# An antibody Fv against a helical face of a Bacteroides protein

The target is a putative alcohol dehydrogenase from Bacteroides, possibly a single domain of it: MDTILLARFQSDYRANLLCSVLKNEGIESFKRNENSATVLAGLPGFEIEVYVFDKDYERAKEIYAEGFPDAAQ

Our starting Fv is: VH: EVQLVESGGGLVKPGGSLKLSCAASGFTFEDYRMSWVRQSPEKRLEWVATIPRTRGKQYYPDSVKGRFTISRDNAKNTLYLQMSSLRSDDTAIYYCTRIAFFFLADDYWGQGTILTVSS VL: DIVVTQSPKFMSTSAGDRVSITCKARQDTLNFINWYQQKPGQSPKLLIYRASYRNTGVPDRFTGSGSGTDFTLTISSVQSEDVADYFCQQDRLRSSTFGAGTKLELK

Folding the sequences together gives this model.
């Protein structure tokens, strides 16, 4: 099954909030810690990436947009 | 301070219609998911409608689906419940509630407005 | 819809007593269980969210516990202002179900 990037966070706390509501809706999610920012010229430590299966992406985007209104442009 | 003030309740005959309003203040209304919850004369609480912050898909239990419509006007900070085909078992106090999205909890409740459906 | 079963229906107790109210779901709730207090003549107020977190201003004597399908609200030392109806709620993005309620009275 193919996964797609849903969102990036600077905090594990916010990623966990999203993942818990996704699970409440029956959507599996996967976290990935991306440390590439820690090796770039003084950028913040790391990003938390949240992935979902392709089949769930549209509904997961709606949940993400509701939970993080400033991020959803 | 968060305030939710419901209005529009009254006495209606079976088969009738009524529209409830809820005026919200003290918070950024357009950022919150909102619901209506009713309480029967027997004190039973029943959720009757939910609307996302952005007028997306609304949700209803089977008991009111097709008869009740939740809506919101974010410019006026107002939540609505349009009710039709009213029955005696719709008699209740109707509360407007704010939902804390990541908790899925009704963190603020209005004082309620009374609907009585009687011949 | 998810059914939650709340017990007891009625409880008469003495000030200072420890009381517990239970809420049981048929399916895993993912700990999205909330507890509400409704004092006479008032609307419900959120006490506990996500099974165990106290809402702002809720006294320490109120404790939520449990996981999965079985949840408990405990009042460690009942006071006169705790006379109320108590409701559990299981919530989902697309639906919500309340328990039947527990009436707490003092002897």
């Amino acid at each position: 099954m193919d996964t797609i990037l849903l969102a990036r966070f600077q905090s594990d706390y916010r990623a966990n909030l999203l993942c818990s509501v996704l699970k409440n809706e029956g959507i599996e999610s996967f976290k990935r810690n991306e440390n590439s920012a820690t090796v770039l010229a003084g950028l913040p430590g790391f990003e938390i990436e949240v992935y979902v299966f392709d089949k769930d992406y549209e509904r997961a985007k709606e949940i993400y947009a509701e939970g993080f209104p400033d991020a959803a442009q | 301070e968060v305030q939710l003030v419901e209005s529009g309740g009254g006495l209606v005959k079976p088969g009738g219609s009524l529209k409830l309003s809820c005026a919200a203040s003290g918070f950024t209304f357009e950022d919150y998911r909102m619901s209506w919850v009713r309480q029967s004369p027997e004190k039973r609480l029943e959720w009757v409608a939910t609307i996302p912050r952005t007028r997306g898909k609304q949700y209803y239990p089977d008991s009111v689906k097709g008869r009740f419509t939740i809506s919101r006007d974010n410019a006026k900070n107002t939540l609505y419940l349009q009710m039709s085909s009213l029955r005696s078992d719709d008699t209740a106090i109707y509360y407007c509630t704010r939902i804390a999205f990541f908790f899925l909890a009704d963190d603020y409740w209005g004082q309620g407005t009374i609907l009585t459906v009687s011949s | 819809d998810i059914v939650v079963t709340q017990s007891p229906k009625f409880m008469s107790t003495s000030a200072g007593d420890r009381v517990s109210i239970t809420c049981k779901a048929r399916q895993d709730t993912l700990n999205f269980i909330n507890w509400y207090q409704q004092k006479p003549g008032q609307s419900p107020k959120l006490l506990i969210y996500r099974a165990s977190y106290r809402n702002t201003g809720v006294p320490d004597r109120f404790t939520g516990s449990g996981s999965g399908t079985d949840f408990t609200l405990t009042i460690s030392s009942v006071q006169s202002e705790d006379v109320a109806d108590y409701f559990c709620q299981q919530d989902r993005l697309r639906s919500s179900t309340f328990g039947a309620g527990t009436k707490l009275e003092l002897k």

The site is mostly helical, with one stretch running from Y13 to E25 and another from R59 to P69. L17, V21, I63 and F68 offer hydrophobic surface, N24 is polar, and E25, R59, E62 and E66 bring charge.

Every structure and binding effect here is a computed prediction, with no measurement behind it. Numbering is sequential along each chain. Binder residues carry VH or VL, and residues without a chain label belong to the target.

## CDR-H2, CDR-L3 and their neighbors

We begin with VH K57R, at a CDR-H2 lysine that has no lasting contact with the target. The calculation is essentially indifferent. Arginine finds no steady partner either, so we keep the starting design.

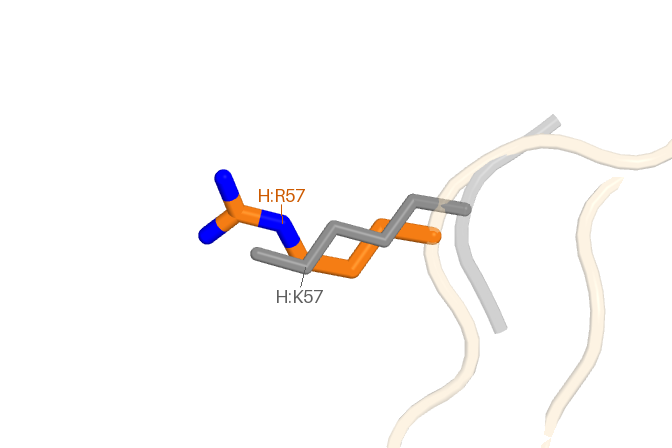
VH K57R has no target residue close enough to draw; in the close-ups, old side chains are gray, new ones orange and target residues blue. Each close-up shows one of several predicted models, with close polar atoms joined by dashes; the text counts only contacts that most of the models share.

Next is VL R94L. This CDR-L3 arginine packs against E25 and forms a salt bridge with it, while lying near the like-charged R59. The variant is a far poorer predicted binder. The model cannot place it reliably, but leucine cannot pair with a carboxylate, so the bridge probably outweighs any repulsion from R59.

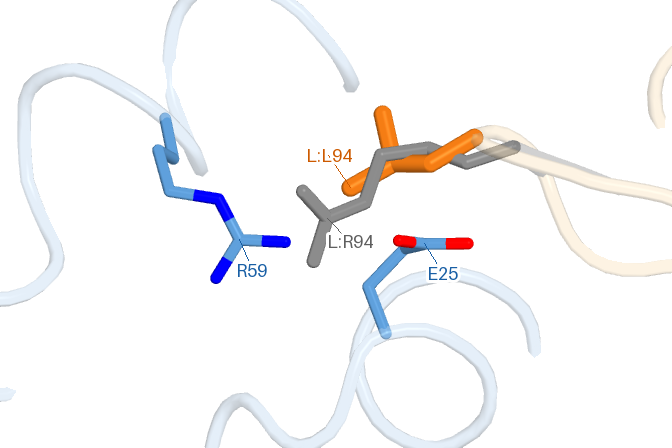
VL R94L is shown with target E25 and R59.

VH R53Y replaces an arginine that lies against E66 and P69 and hydrogen-bonds to E66 through its backbone. The calculation strongly disfavors it. With no trustworthy pose, we can only infer that a rigid, neutral ring suits this acidic spot less than a flexible cation does.

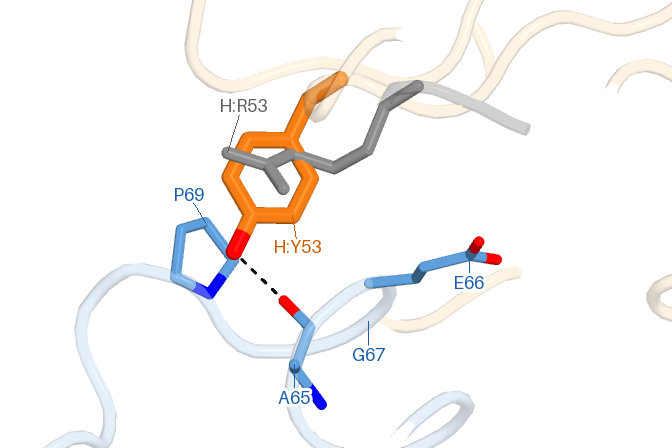
VH R53Y is shown with target A65, E66, G67 and P69.

Now we combine VH F102S/VL D91G/VL R94K. The phenylalanine covers L17, V21, G67 and F68, the aspartate's backbone bonds to N24, and the arginine pairs with E25. This is a poorer predicted binder, and its placement is uncertain. Lost hydrophobic cover is a plausible cause, though we cannot separate the three mutations.

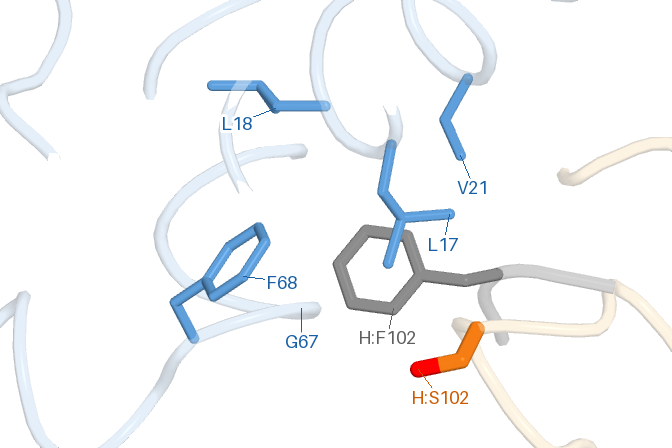
VH F102S is shown with target L17, L18, V21, G67 and F68.

## Around N24 and E66

VL R92T changes a CDR-L3 arginine that only grazes N24. The calculation favors it, and it becomes the best design so far. Threonine makes just as little contact, so the contacts offer no explanation. Perhaps a small, branched side chain helps the loop hold its shape.

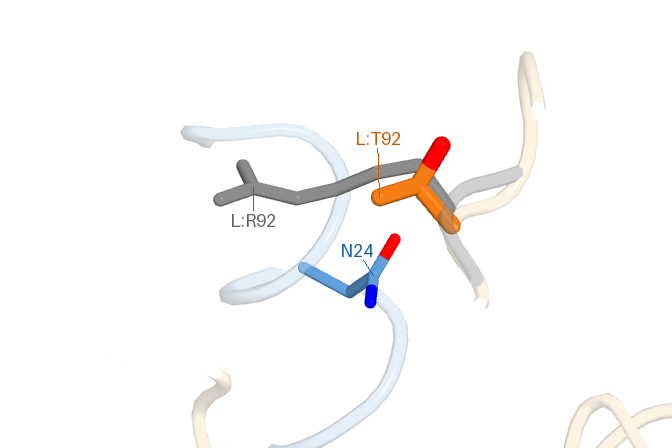
VL R92T is shown with target N24.

Building on that, we try VH P52D, where the proline only brushes E66. We get a poorer predicted binder. Aspartate packs against E66, putting like charges together, which is the likely cost. Nearby, VH R53 gains a hydrogen bond to the E66 backbone, while VH K57 comes close to the positive R59.

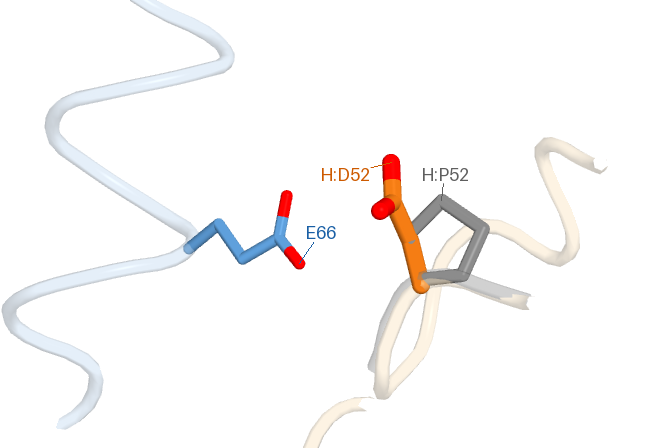
VH P52D is shown with target E66.

VH P52T/VH K57R/VL D91M revisits the proline at the edge of E66, the unengaged lysine, and the aspartate whose backbone bonds to N24. This variant is a better predicted binder, and we carry all three mutations forward.

VH T52 packs on E66 without bringing a negative charge. VH R57 now forms a salt bridge with E62 and lies against R59, despite their like charges. VL M91 keeps the backbone bond to N24. Elsewhere, VH L104 picks up packing on N24, and VH R53 loses its backbone bond to E66. Better-matched charges may explain the gain, but this variant alone cannot assign the credit.

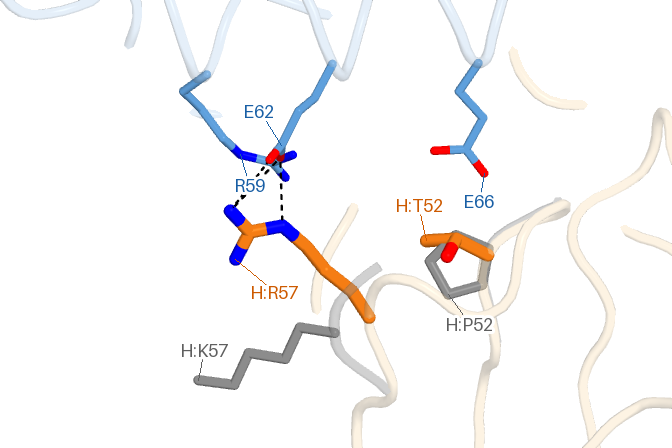
VH K57R and VH P52T are shown with target R59, E62 and E66.

## CDR-H3 and the light-chain loops

VH F101W enlarges a CDR-H3 ring that sits against V21, I63, E66 and G67. The calculation disfavors the change. Tryptophan reaches L17, L18 and F68 but leaves I63. VH F102 loses V21 and G67 and touches R14, VH L104 comes off N24, and CDR-L1 picks up other contacts. The larger ring seems to displace its neighbors from their fit.

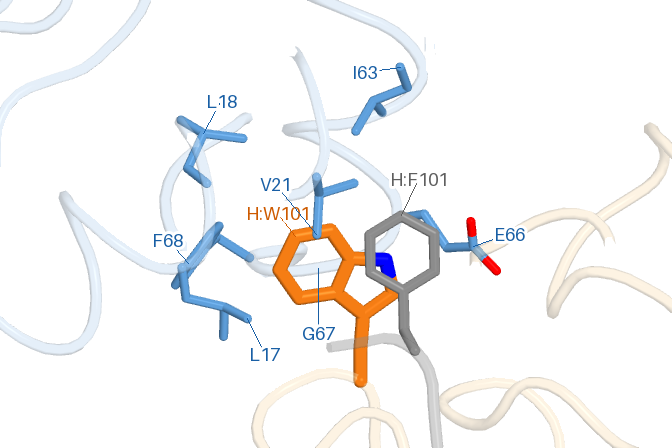
VH F101W is shown with target L17, L18, V21, I63, E66, G67 and F68.

VH F101L/VH L104N/VL F32Y alters that same phenylalanine, the leucine resting on N24, and the CDR-L1 ring on S20 and N24. Here we have a much poorer predicted binder, with no dependable pose. Shrinking one hydrophobic side chain and making the others more polar may weaken the packing, but no single mutation can be blamed.

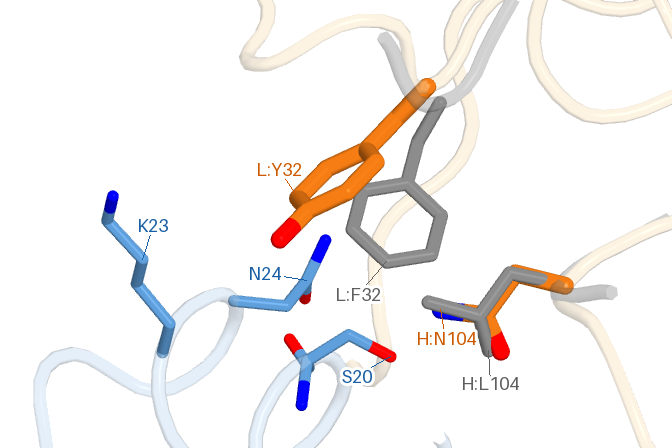
VL F32Y and VH L104N are shown with target S20, K23 and N24, with the variant laid onto the earlier design's pose.

Consider VH R53K/VL L30T/VL L93E. At this stage VH R53 bonds to the A65 backbone and packs on E66 and P69, and VL L30 touches K23. VL L93 packs on V21, E25 and I63, with a backbone bond to N24. The combination is heavily disfavored by the calculation.

The lysine keeps A65 and E66 but loses P69, and the threonine keeps K23 and adds a hydrogen bond to N24. The glutamate forms a salt bridge with R59, yet sits near the acidic E25 and gives up the leucine's packing and backbone bond. VL M91 and VH L104 also let go of N24. I suspect the glutamate, although it is not tested alone.

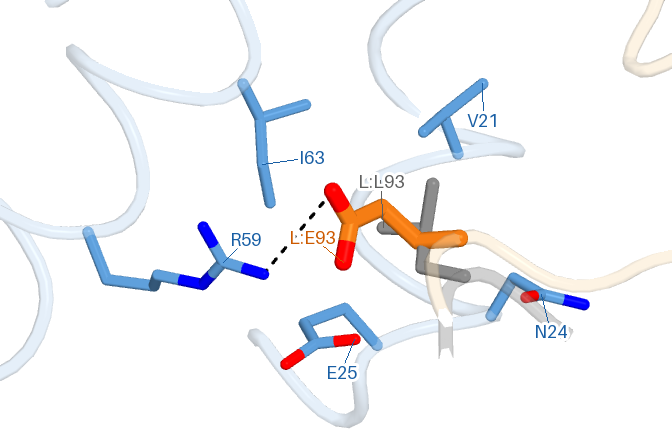
VL L93E is shown with target V21, N24, E25, R59 and I63.

With VL T92R, we restore the original arginine in place of a threonine that scarcely meets N24. The result is a far poorer predicted binder, even though arginine now hydrogen-bonds to the N24 backbone. Both directions of this swap point to threonine, for a reason the contacts do not reveal.

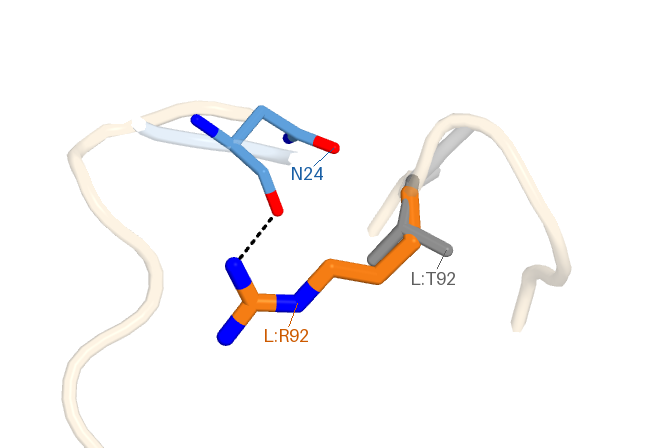
VL T92R is shown with target N24.

## The heavy-chain loops and the R59–P69 stretch

VH R57K is another reversal, at the arginine that bridges to E62 and packs on R59. The calculation comes down firmly against it. Lysine keeps the salt bridge but loses the packing, which suggests that arginine's broad, flat guanidinium group supplies more than charge. Since the swap made no difference in the starting design, its value apparently depends on the other mutations.

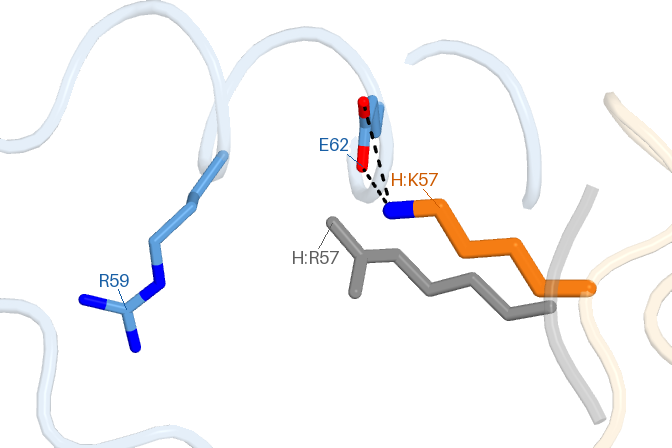
VH R57K is shown with target R59 and E62.

VH Y59H changes a tyrosine in only marginal contact with target R59. Predicted binding is about the same. Histidine makes no steady contact, so there is probably little at stake, and the tyrosine stays.

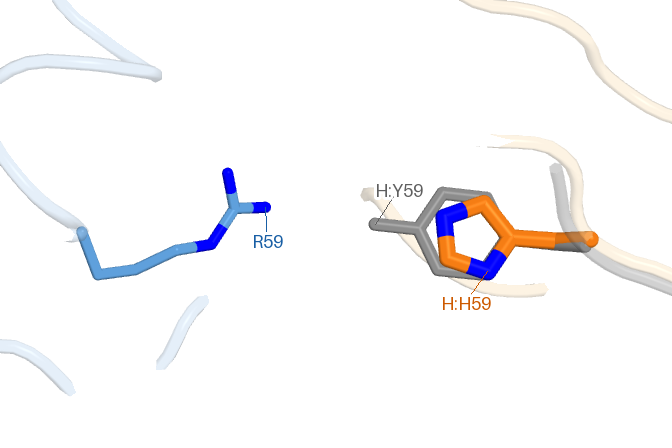
VH Y59H is shown with target R59.

VH R33S/R53F/R57G replaces three arginines: the first bridges to E66, the second contacts A65, E66 and P69, and the third pairs with E62 and packs on R59. This is a much poorer predicted binder, for which the model settles on no reliable pose. Stripping positive charge from opposite E62 and E66 is the likely reason, though the individual shares are unknown.

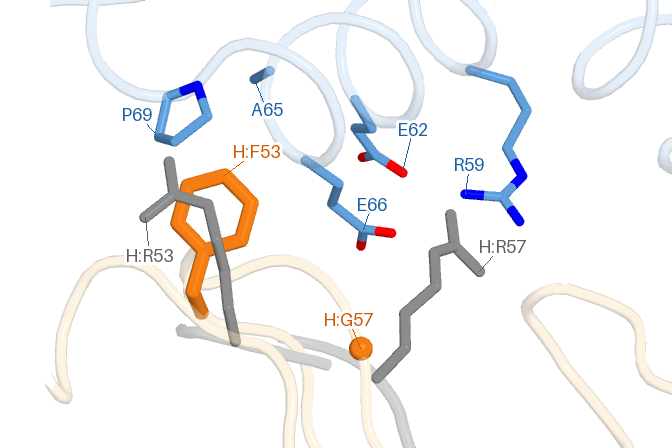
VH R53F and VH R57G are shown with target R59, E62, A65, E66 and P69.

VH A105T changes a CDR-H3 alanine with no persistent target contact. It is favored by the calculation and replaces the best design so far. Threonine has no steady contact either, but VH F103 now packs on L17, while VL R50 loses a hydrogen bond to S20 and VL L93 slips off V21. The benefit may be indirect, through the shape of CDR-H3.

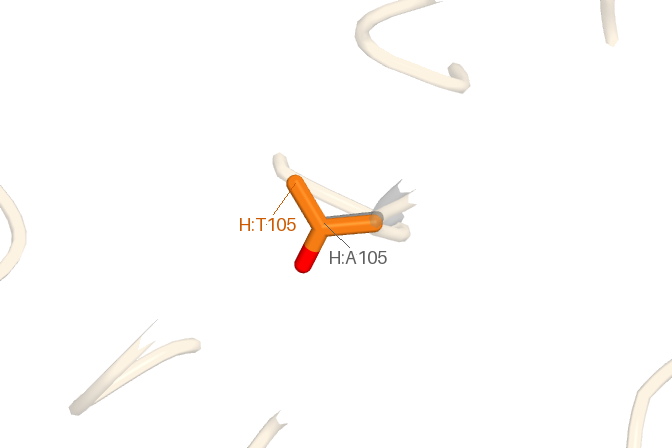
VH A105T is shown with no target residue near enough to draw.

## What this surface asks of a binder

The best design overall carries VH P52T/K57R/A105T and VL D91M/R92T. It is a far better predicted binder than the start, with a confidently modelled interface: VH: EVQLVESGGGLVKPGGSLKLSCAASGFTFEDYRMSWVRQSPEKRLEWVATITRTRGRQYYPDSVKGRFTISRDNAKNTLYLQMSSLRSDDTAIYYCTRIAFFFLTDDYWGQGTILTVSS VL: DIVVTQSPKFMSTSAGDRVSITCKARQDTLNFINWYQQKPGQSPKLLIYRASYRNTGVPDRFTGSGSGTDFTLTISSVQSEDVADYFCQQMTLRSSTFGAGTKLELK

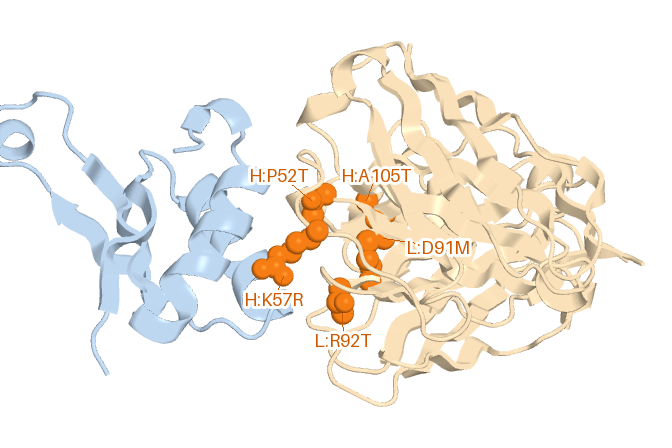
The final complex has the target in pale blue, the binder in pale orange, and side chains that differ from the start as orange spheres.

The predictions favor a hydrophobic center with matched charges around it. Phenylalanines at VH 101 to 103 cover L17, V21, I63, G67 and F68, and tryptophan at VH 101 fits less well. VH L104 and VL F32 pack on N24, which also bonds to the backbones of VL M91 and VL L93, and that leucine rests on E25 and I63.

Around this center, the favored design uses arginines: VL R94 pairs with E25, VH R57 with E62 and VH R33 with E66, while VH R53 lies across E66 and P69. It has threonine at VH 52, beside E66, and at VL 92 and VH 105, where any benefit appears indirect.

The calculations argue against placing an acid beside E66, trading the arginines at VH 53 or VL 94 for neutral side chains, and assuming lysine can stand in for VH R57. They also give no reason to sacrifice established packing for an extra hydrogen bond or salt bridge.